User: The target is an MBL fold metallo-hydrolase from Bacillales.

Target sequence: MWGPKGTEKMMVHMNKAYKADLDARDDSGNGNVEGASIVANDIKEGIVYNKKGIEVIAFKVDHKSIKPAFGYRVNYKGHSVVISGDTRYNENLIKFAKGADVVIHEVAAAKPDIESESIANILDLHTTPEEAGKVFSQIQPKLAVYSHIVLLGGLTEEKADLLERTKKTYEGTVLVGEDLLSIEIGEKVQVQQPVNEANSGN

Starting binder: GFKLVIFMSAGGSMVERLRAAKKQLERIKASKDDSPEADIIVIIVMMVAQQGADEAAVTDDEEEKKEIEELLREIKKLLDEIKASQ

Structure prediction before any mutation:
């Protein structure tokens, strides 16, 4: 039966499988990691991956009653991406995101004038567009991207005005993410539209 | 520099985010992509899968929960297959 502990155990197994694969690739003498060393309940802040020039740093975020909750910083070739995870506005993310080239952040919005307690409770687990703009203002990334967009109370994306609301607190470049959006990260950050399958030159 | 492919869905659907994540693993498997960029994508898939597991643990929508759990099993199978091919 899949309950909360069953779901947690499945994620632990997925993490172990991925970590064992990464250790096998690096097993030429770069470390000794026991196969049961990572458990979801034991995951802490700090470096959680460091191979092939890729460094991933996990940091705690605020998902209210859902704990533990993590965001991640991915460093590679002197460039960096921060991924918020699911979170309320929180200062720890801003701390770990200093100097990041790209910030990929969640965002939630509800229909105006909704007086549902259940919607208000869900919204309180997340970051509003104005709050996200405050996050971006303190980080000043080259690009901010919304990923994991929570629209409540029948709110549609075209009526959410996510970018307009973000711009109340942040003047930099913000995009609403799409499936398969490509971002090239170097001295400049460049965005490309999703690859059209008909354009594959095979 | 490096290139990152993002997989997201409007409206906050965890099912659609997991489907997009699964699609990225299928691409990596089919192309046998073992680049560092592919590893970063796999890491991001694990992050999205963790979010899916957390949502499945607390949602009261039984149809959504069932769909998330099936996608997580498929993602784990793809991760195992990618590992085995290397």
């Amino acid at each position: 039966m899949w309950g909360p502990k069953g779901t947690e155990k499945m994620m632990v197994h997925m993490n172990k499988a991925y970590k064992a694969d990464l250790d096998a690739r690096d097993d030429s003498g770069n470390g000794n990691v026991e196969g049961a060393s990572i458990v979801a309940n034991d995951i802490k802040e700090g470096i959680v991956y460091n191979k092939k020039g890729i460094e991933v740093i996990a940091f705690k975020v605020d998902h209210k009653s859902i704990k533990p909750a993590f965001g991640y910083r991915v460093n590679y070739k002197g460039h960096s991406v921060v991924i918020s995870g699911d979170t309320r506005y929180n200062e720890n993310l801003i701390k770990f995101a200093k100097g990041a080239d790209v910030v990929i952040h969640e965002v939630a919005a509800a229909k105006p004038d909704i007086e549902s307690e259940s919607i208000a409770n869900i919204l309180d687990l997340h970051t509003t567009p104005e709050e996200a703009g405050k996050v971006f203002s303190q980080i000043q990334p080259k690009l901010a991207v919304y990923s994991h967009i929570v629209l409540l109370g029948g709110l549609t994306e075209e009526k959410a005005d996510l970018l307009e609301r973000t711009k109340k607190t942040y003047e930099g470049t913000v995009l609403v993410g799409e499936d398969l959006l490509s971002i090239e990260i170097g001295e400049k950050v460049q965005v490309q539209q999703p690859v059209n399958e008909a354009n594959s030159g095979n | 520099g490096f290139k990152l492919v993002i997989f997201m869905s409007a409206g906050g659907s965890m099912v659609e985010r997991l489907r997009a994540a699964k699609k990225q693993l299928e691409r990596i498997k089919a192309s046998k992509d073992d680049s560092p960029e592919a590893d970063i994508i796999v890491i991001i898939v694990m992050m999205v899968a963790q979010q899916g597991a957390d949502e499945a643990a607390v949602t009261d929508d039984e149809e959504e929960k069932k769909e998330i759990e099936e996608l997580l099993r498929e993602i784990k199978k793809l991760l195992d297959e990618i590992k085995a091919s290397q």

Model: All structures and binding outcomes here are computational predictions, not laboratory measurements.

User: Do the binder mutations I43F, M47Q, Q51T and E69L do anything to binding at all?

Model: Yes, they weaken predicted binding, so the starting binder remains the parent sequence. F43 trades target Y49 for Y72 and V74, while polar Q47 loses target I83, which may cost hydrophobic packing.

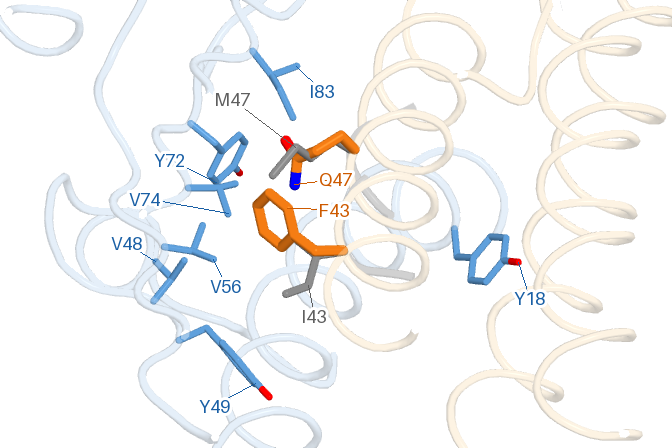
I43F and M47Q near target Y49, Y72 and I83, with old side chains gray, new ones orange and target residues blue. In every panel, a dashed line is a polar contact in that particular model; the discussion ignores those that don't recur across predictions.

User: Weaker or stronger: the binder with F2Y, G12Q, L72G and K76W?

Model: Neither, as predicted, so the parent sequence stays. The binder shifts, and Y2 leaves the target's Y76, V81 and I185 patch for K77. New backbone hydrogen bonds from binder I6 and M8 may compensate.

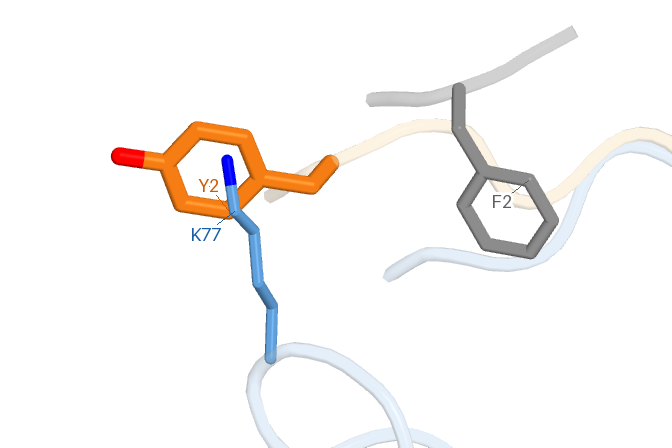
F2Y beside target K77, with the old binder overlaid.

User: True or false: G12F, E37D, I44A and I75M make this a weaker binder.

Model: True, predicted binding weakens, and they are dropped. Small A44 no longer reaches target I83, and F12 lies against target D179, a poor partner for a nonpolar ring.

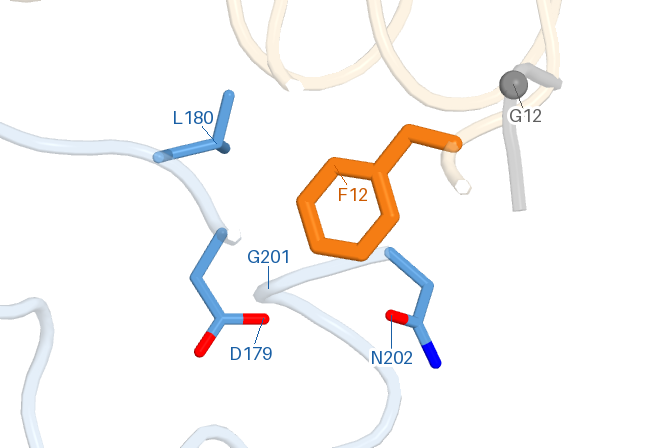
G12F near target D179 and L180, with the old binder overlaid.

User: Do L4I, A53S, A57Q and K83E affect binding?

Model: Not really; the design is predicted to be neutral and isn't kept. I4 adds packing against target I183, but S53 loses target M11 and E83 loses target D21.

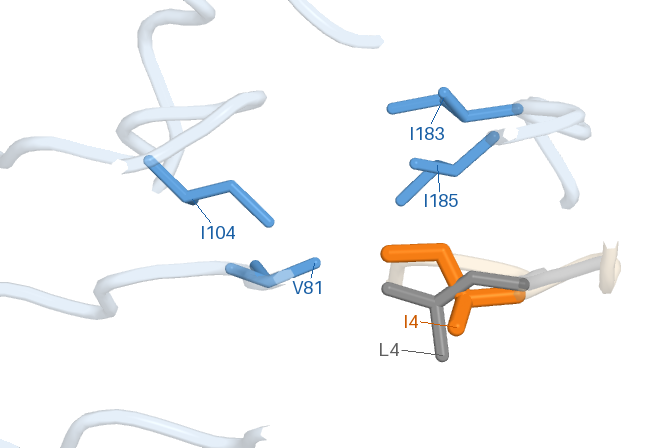
L4I among target V81, I104, I183 and I185.

User: Weaker or stronger with L4I, D39E, Q51Y and S85A?

Model: Stronger in the prediction, and this becomes the parent sequence. The longer E39 keeps the salt bridge to target K52 and the hydrogen bond to Y49, adding packing on Y49 and I54. Binder Y51 rests against target Y72 and G85 and hydrogen-bonds to F70's backbone. L4I was also in the neutral design, so the other mutations probably contribute.

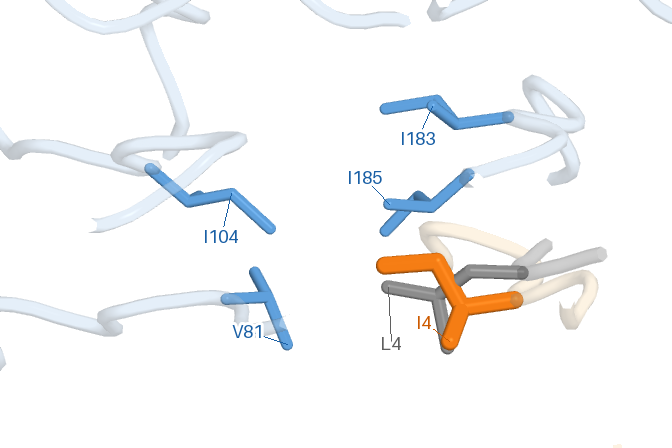
L4I beside target V81 and I183.

User: True or false: E39M, M47S, L72G and K76P weaken binding.

Model: True, the design is predicted to bind less well and is discarded. M39 cannot make the polar bonds to target Y49 and K52, and short S47 gives up target Y72. Proline at 76 may also strain the binder's third helix.

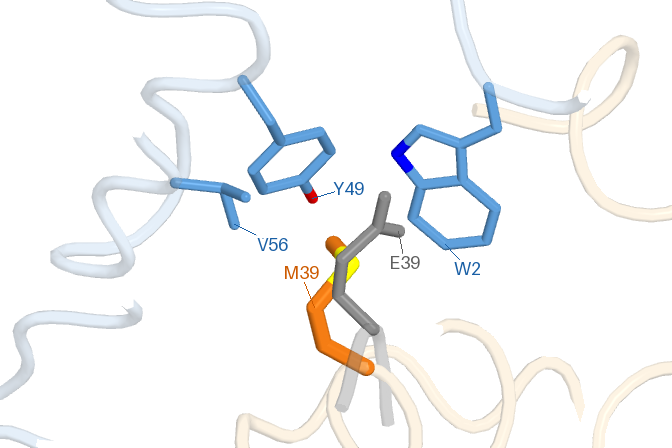
E39M near target W2, Y49 and V56, with the old binder overlaid.

User: Do V5P, E39R, I44V and M47F change binding at all?

Model: Yes, predicted binding falls sharply, so the parent sequence stands. R39 puts positive charge beside target K51 and K52, replacing attraction with likely repulsion. P5 loses target L180, and proline generally suits a strand poorly.

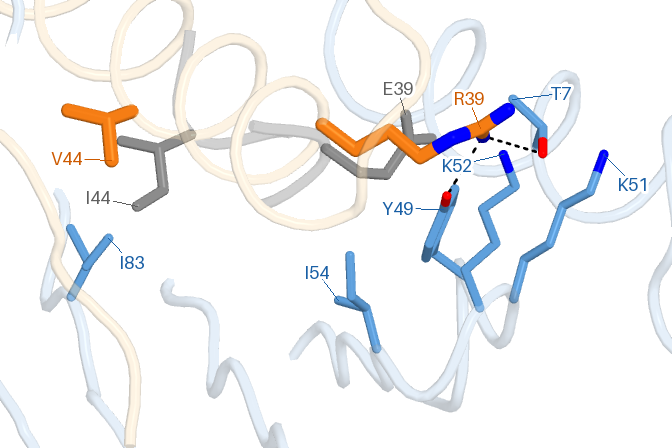
E39R and I44V with target Y49, K51, K52 and I83.

User: Weaker or stronger with M8E, A20N, M46Q and M47I?

Model: Predicted to be stronger, making this the new parent sequence. M8 packed against target S147; E8 also reaches H148 and hydrogen-bonds to the backbones of I149 and D179. N20 hydrogen-bonds to target D179, which alanine only grazed. I47 adds target I83 alongside Y72, and Q46 exchanges target M10 for Y18. No single mutation can be given the credit.

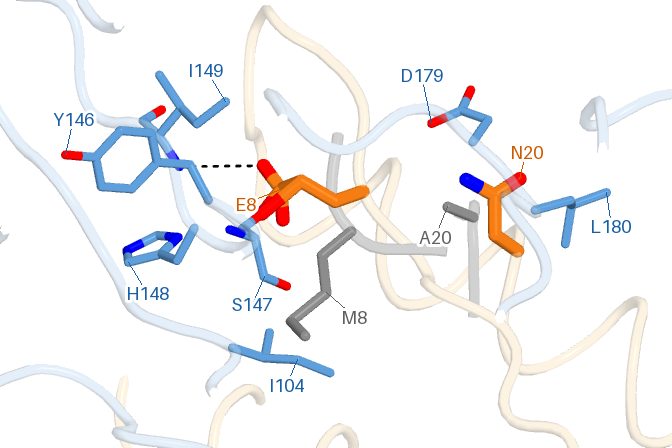
M8E and N20 from A20N, near target H148, I149 and D179.

User: True or false: I4M, V5L, I47K and E69L give a weaker binder.

Model: True, much weaker by prediction, so none is kept. K47 loses target I83 and brings charge into a hydrophobic patch. In the shifted pose, binder E8 also loses its hydrogen bond to target I149.

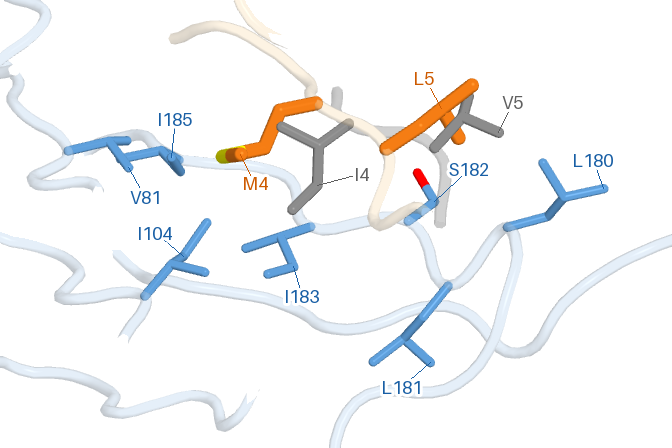
I4M and V5L near target V81, I104 and S182, with the old binder overlaid.

User: Do A10E, E39A, Y51M and L72W do anything to binding?

Model: Not really; predicted binding holds, and the parent sequence is unchanged. A39 gives up the salt bridge to target K52, and M51 trades the bond to target F70 for packing on D86 and H148. Neither polar interaction appears essential.

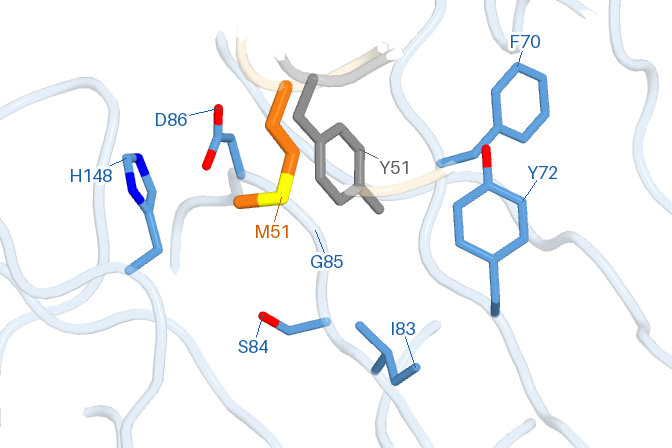
Y51M near target F70, G85, D86 and H148.

User: Weaker or stronger with K3R, E8M, I47V and Y51Q?

Model: Far weaker in the prediction, and they are dropped. M8 still packs against the target but lacks the hydrogen bonds to I149 and D179. The smaller V47 misses target I83, and Q51 loses target F70 and Y72.

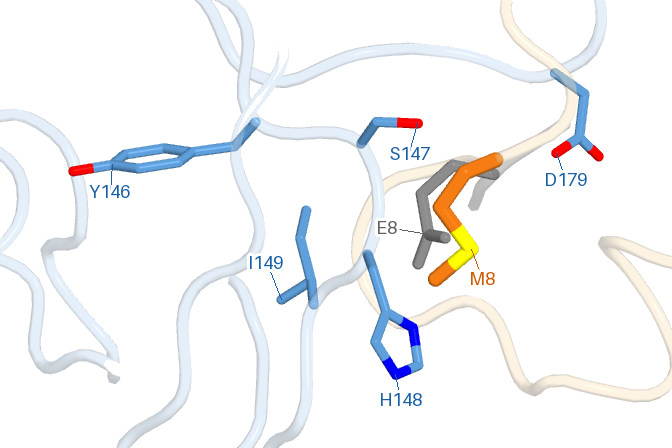
E8M beside target S147, H148 and I149.

User: True or false: F2M, V5Y, G12A and P36V weaken the binder's hold.

Model: False; predicted binding barely shifts, so the parent sequence stays. M2 covers the same target patch as phenylalanine, plus V74, and V36 adds target I54. Y5 moves from target L180 to S182.

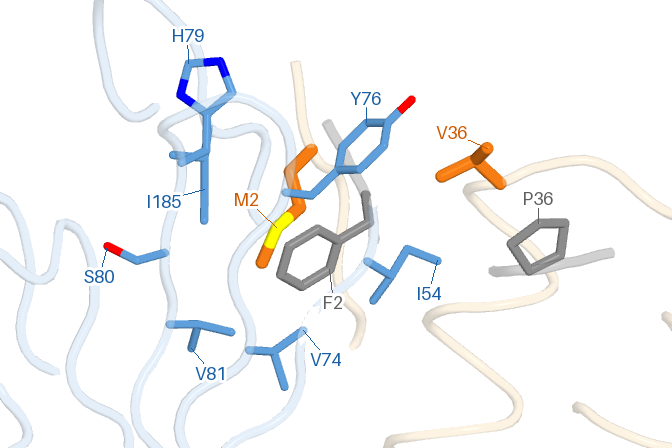
F2M and P36V with target I54, Y76, V81 and I185.

User: Do I4A, E8L, L72R and K76R have any effect?

Model: Yes, they lower predicted affinity and are set aside. A4 seems too small for the pocket of target V81, I183 and I185, and L8 loses the hydrogen bonds to target I149 and D179. Neither arginine makes a steady contact.

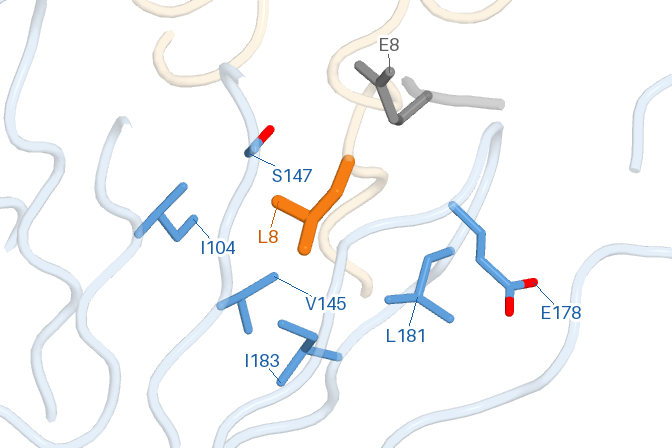
E8L near target V145, S147 and E178, with the old binder overlaid.

User: Weaker or stronger with F2S, V5I, Y51K and K83Y?

Model: Neither, according to the prediction, and the parent sequence is retained. S2 abandons the hydrophobic patch, and the binder's strand loses backbone bonds to target L180 and I183. New salt bridges, from binder K51 to target D86 and binder K3 to target E184, may offset this.

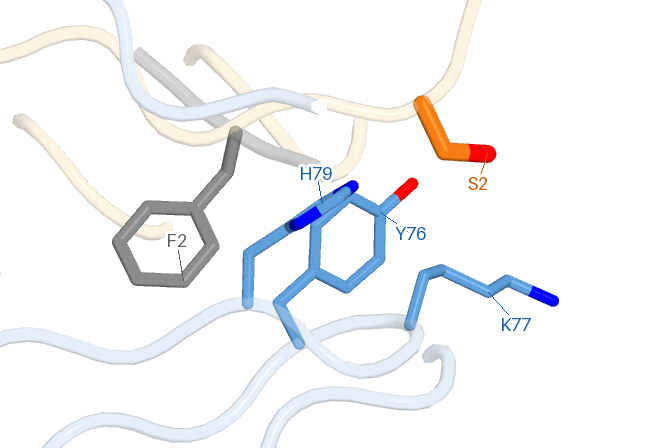
F2S near target Y76, K77 and H79, with the old binder overlaid.

User: True or false: K3T, I43M, I47Y and K65F make a weaker binder.

Model: True, predicted binding drops steeply, so they are discarded. M43 and Y47 touch the same target residues as before, so the contacts explain little. The bulky ring at 47 may contribute to the shifted pose, in which binder Q46 loses target M14.

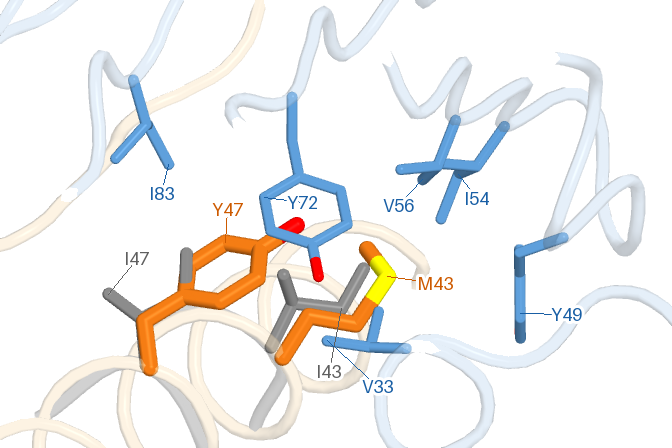
I43M and I47Y with target Y49, V56, Y72 and I83.

User: Do A10K, E37R, A57P and K76I alter binding?

Model: Yes, predicted binding weakens, leaving the parent sequence in place. K10 and R37 gain salt bridges to target E157 and D21, but P57 loses target P4 and I76 loses target M10. Proline may also disturb the binder's second helix.

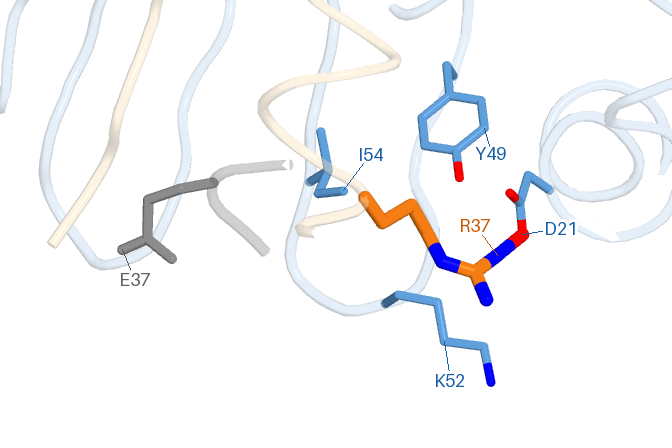
E37R near target D21, K52 and I54, with the old binder overlaid.

User: Weaker or stronger with K3H, E8N, N20L and Y51P?

Model: Weaker, as modelled, so they aren't kept. N8 finds alternative hydrogen bonds to target H148 and G177, but L20 loses its bond to target D179. P51 loses target F70 and Y72 and may kink its helix.

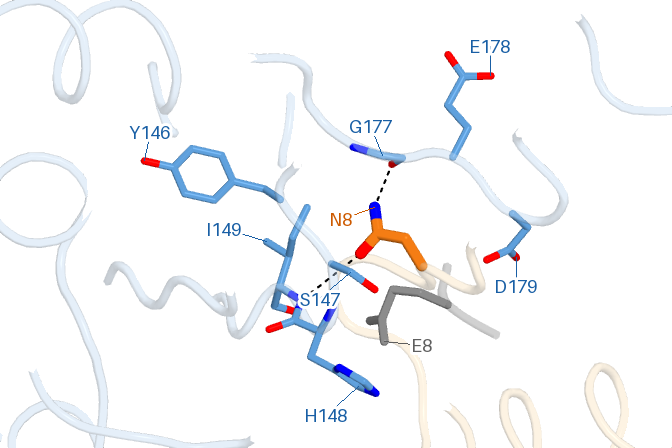
E8N near target S147, H148, G177 and D179.

User: Which design is best overall, and what does this target want?

Model: The best carries L4I, M8E, A20N, D39E, M46Q, M47I, Q51Y and S85A. It is predicted to bind far more strongly than the starting binder, with a confidently modelled interface.

Final binder: GFKIVIFESAGGSMVERLRNAKKQLERIKASKDDSPEAEIIVIIVQIVAQYGADEAAVTDDEEEKKEIEELLREIKKLLDEIKAAQ

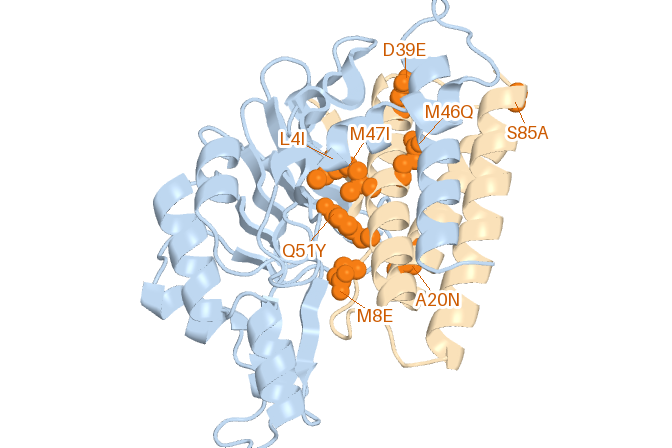
The final complex, with the target pale blue, the binder pale orange and mutated side chains as orange spheres.

Because the mutations come in groups, preferences at single positions are inferences. The predictions favor a binder strand that pairs with the target's backbone between L180 and I185, with branched hydrophobic residues at 4 and 6 against target V81, I104 and I183. Binder position 2 is more tolerant.

Near target H148, I149 and D179, they favor hydrogen-bonding side chains: binder E8, R17 and N20. Every design that replaces E8 is predicted to be weaker.

On the binder's second helix, they favor isoleucine at 43 against target Y49 and V56, and at 47 against target Y72 and I83. Smaller, polar, charged and aromatic residues at 47 all appear in designs with weaker predicted binding. Binder E39 and Y51 suit their surroundings but seem replaceable.

The predictions argue against positive charge facing target K52, alanine at binder position 4, and new prolines within the binder's strand or helices.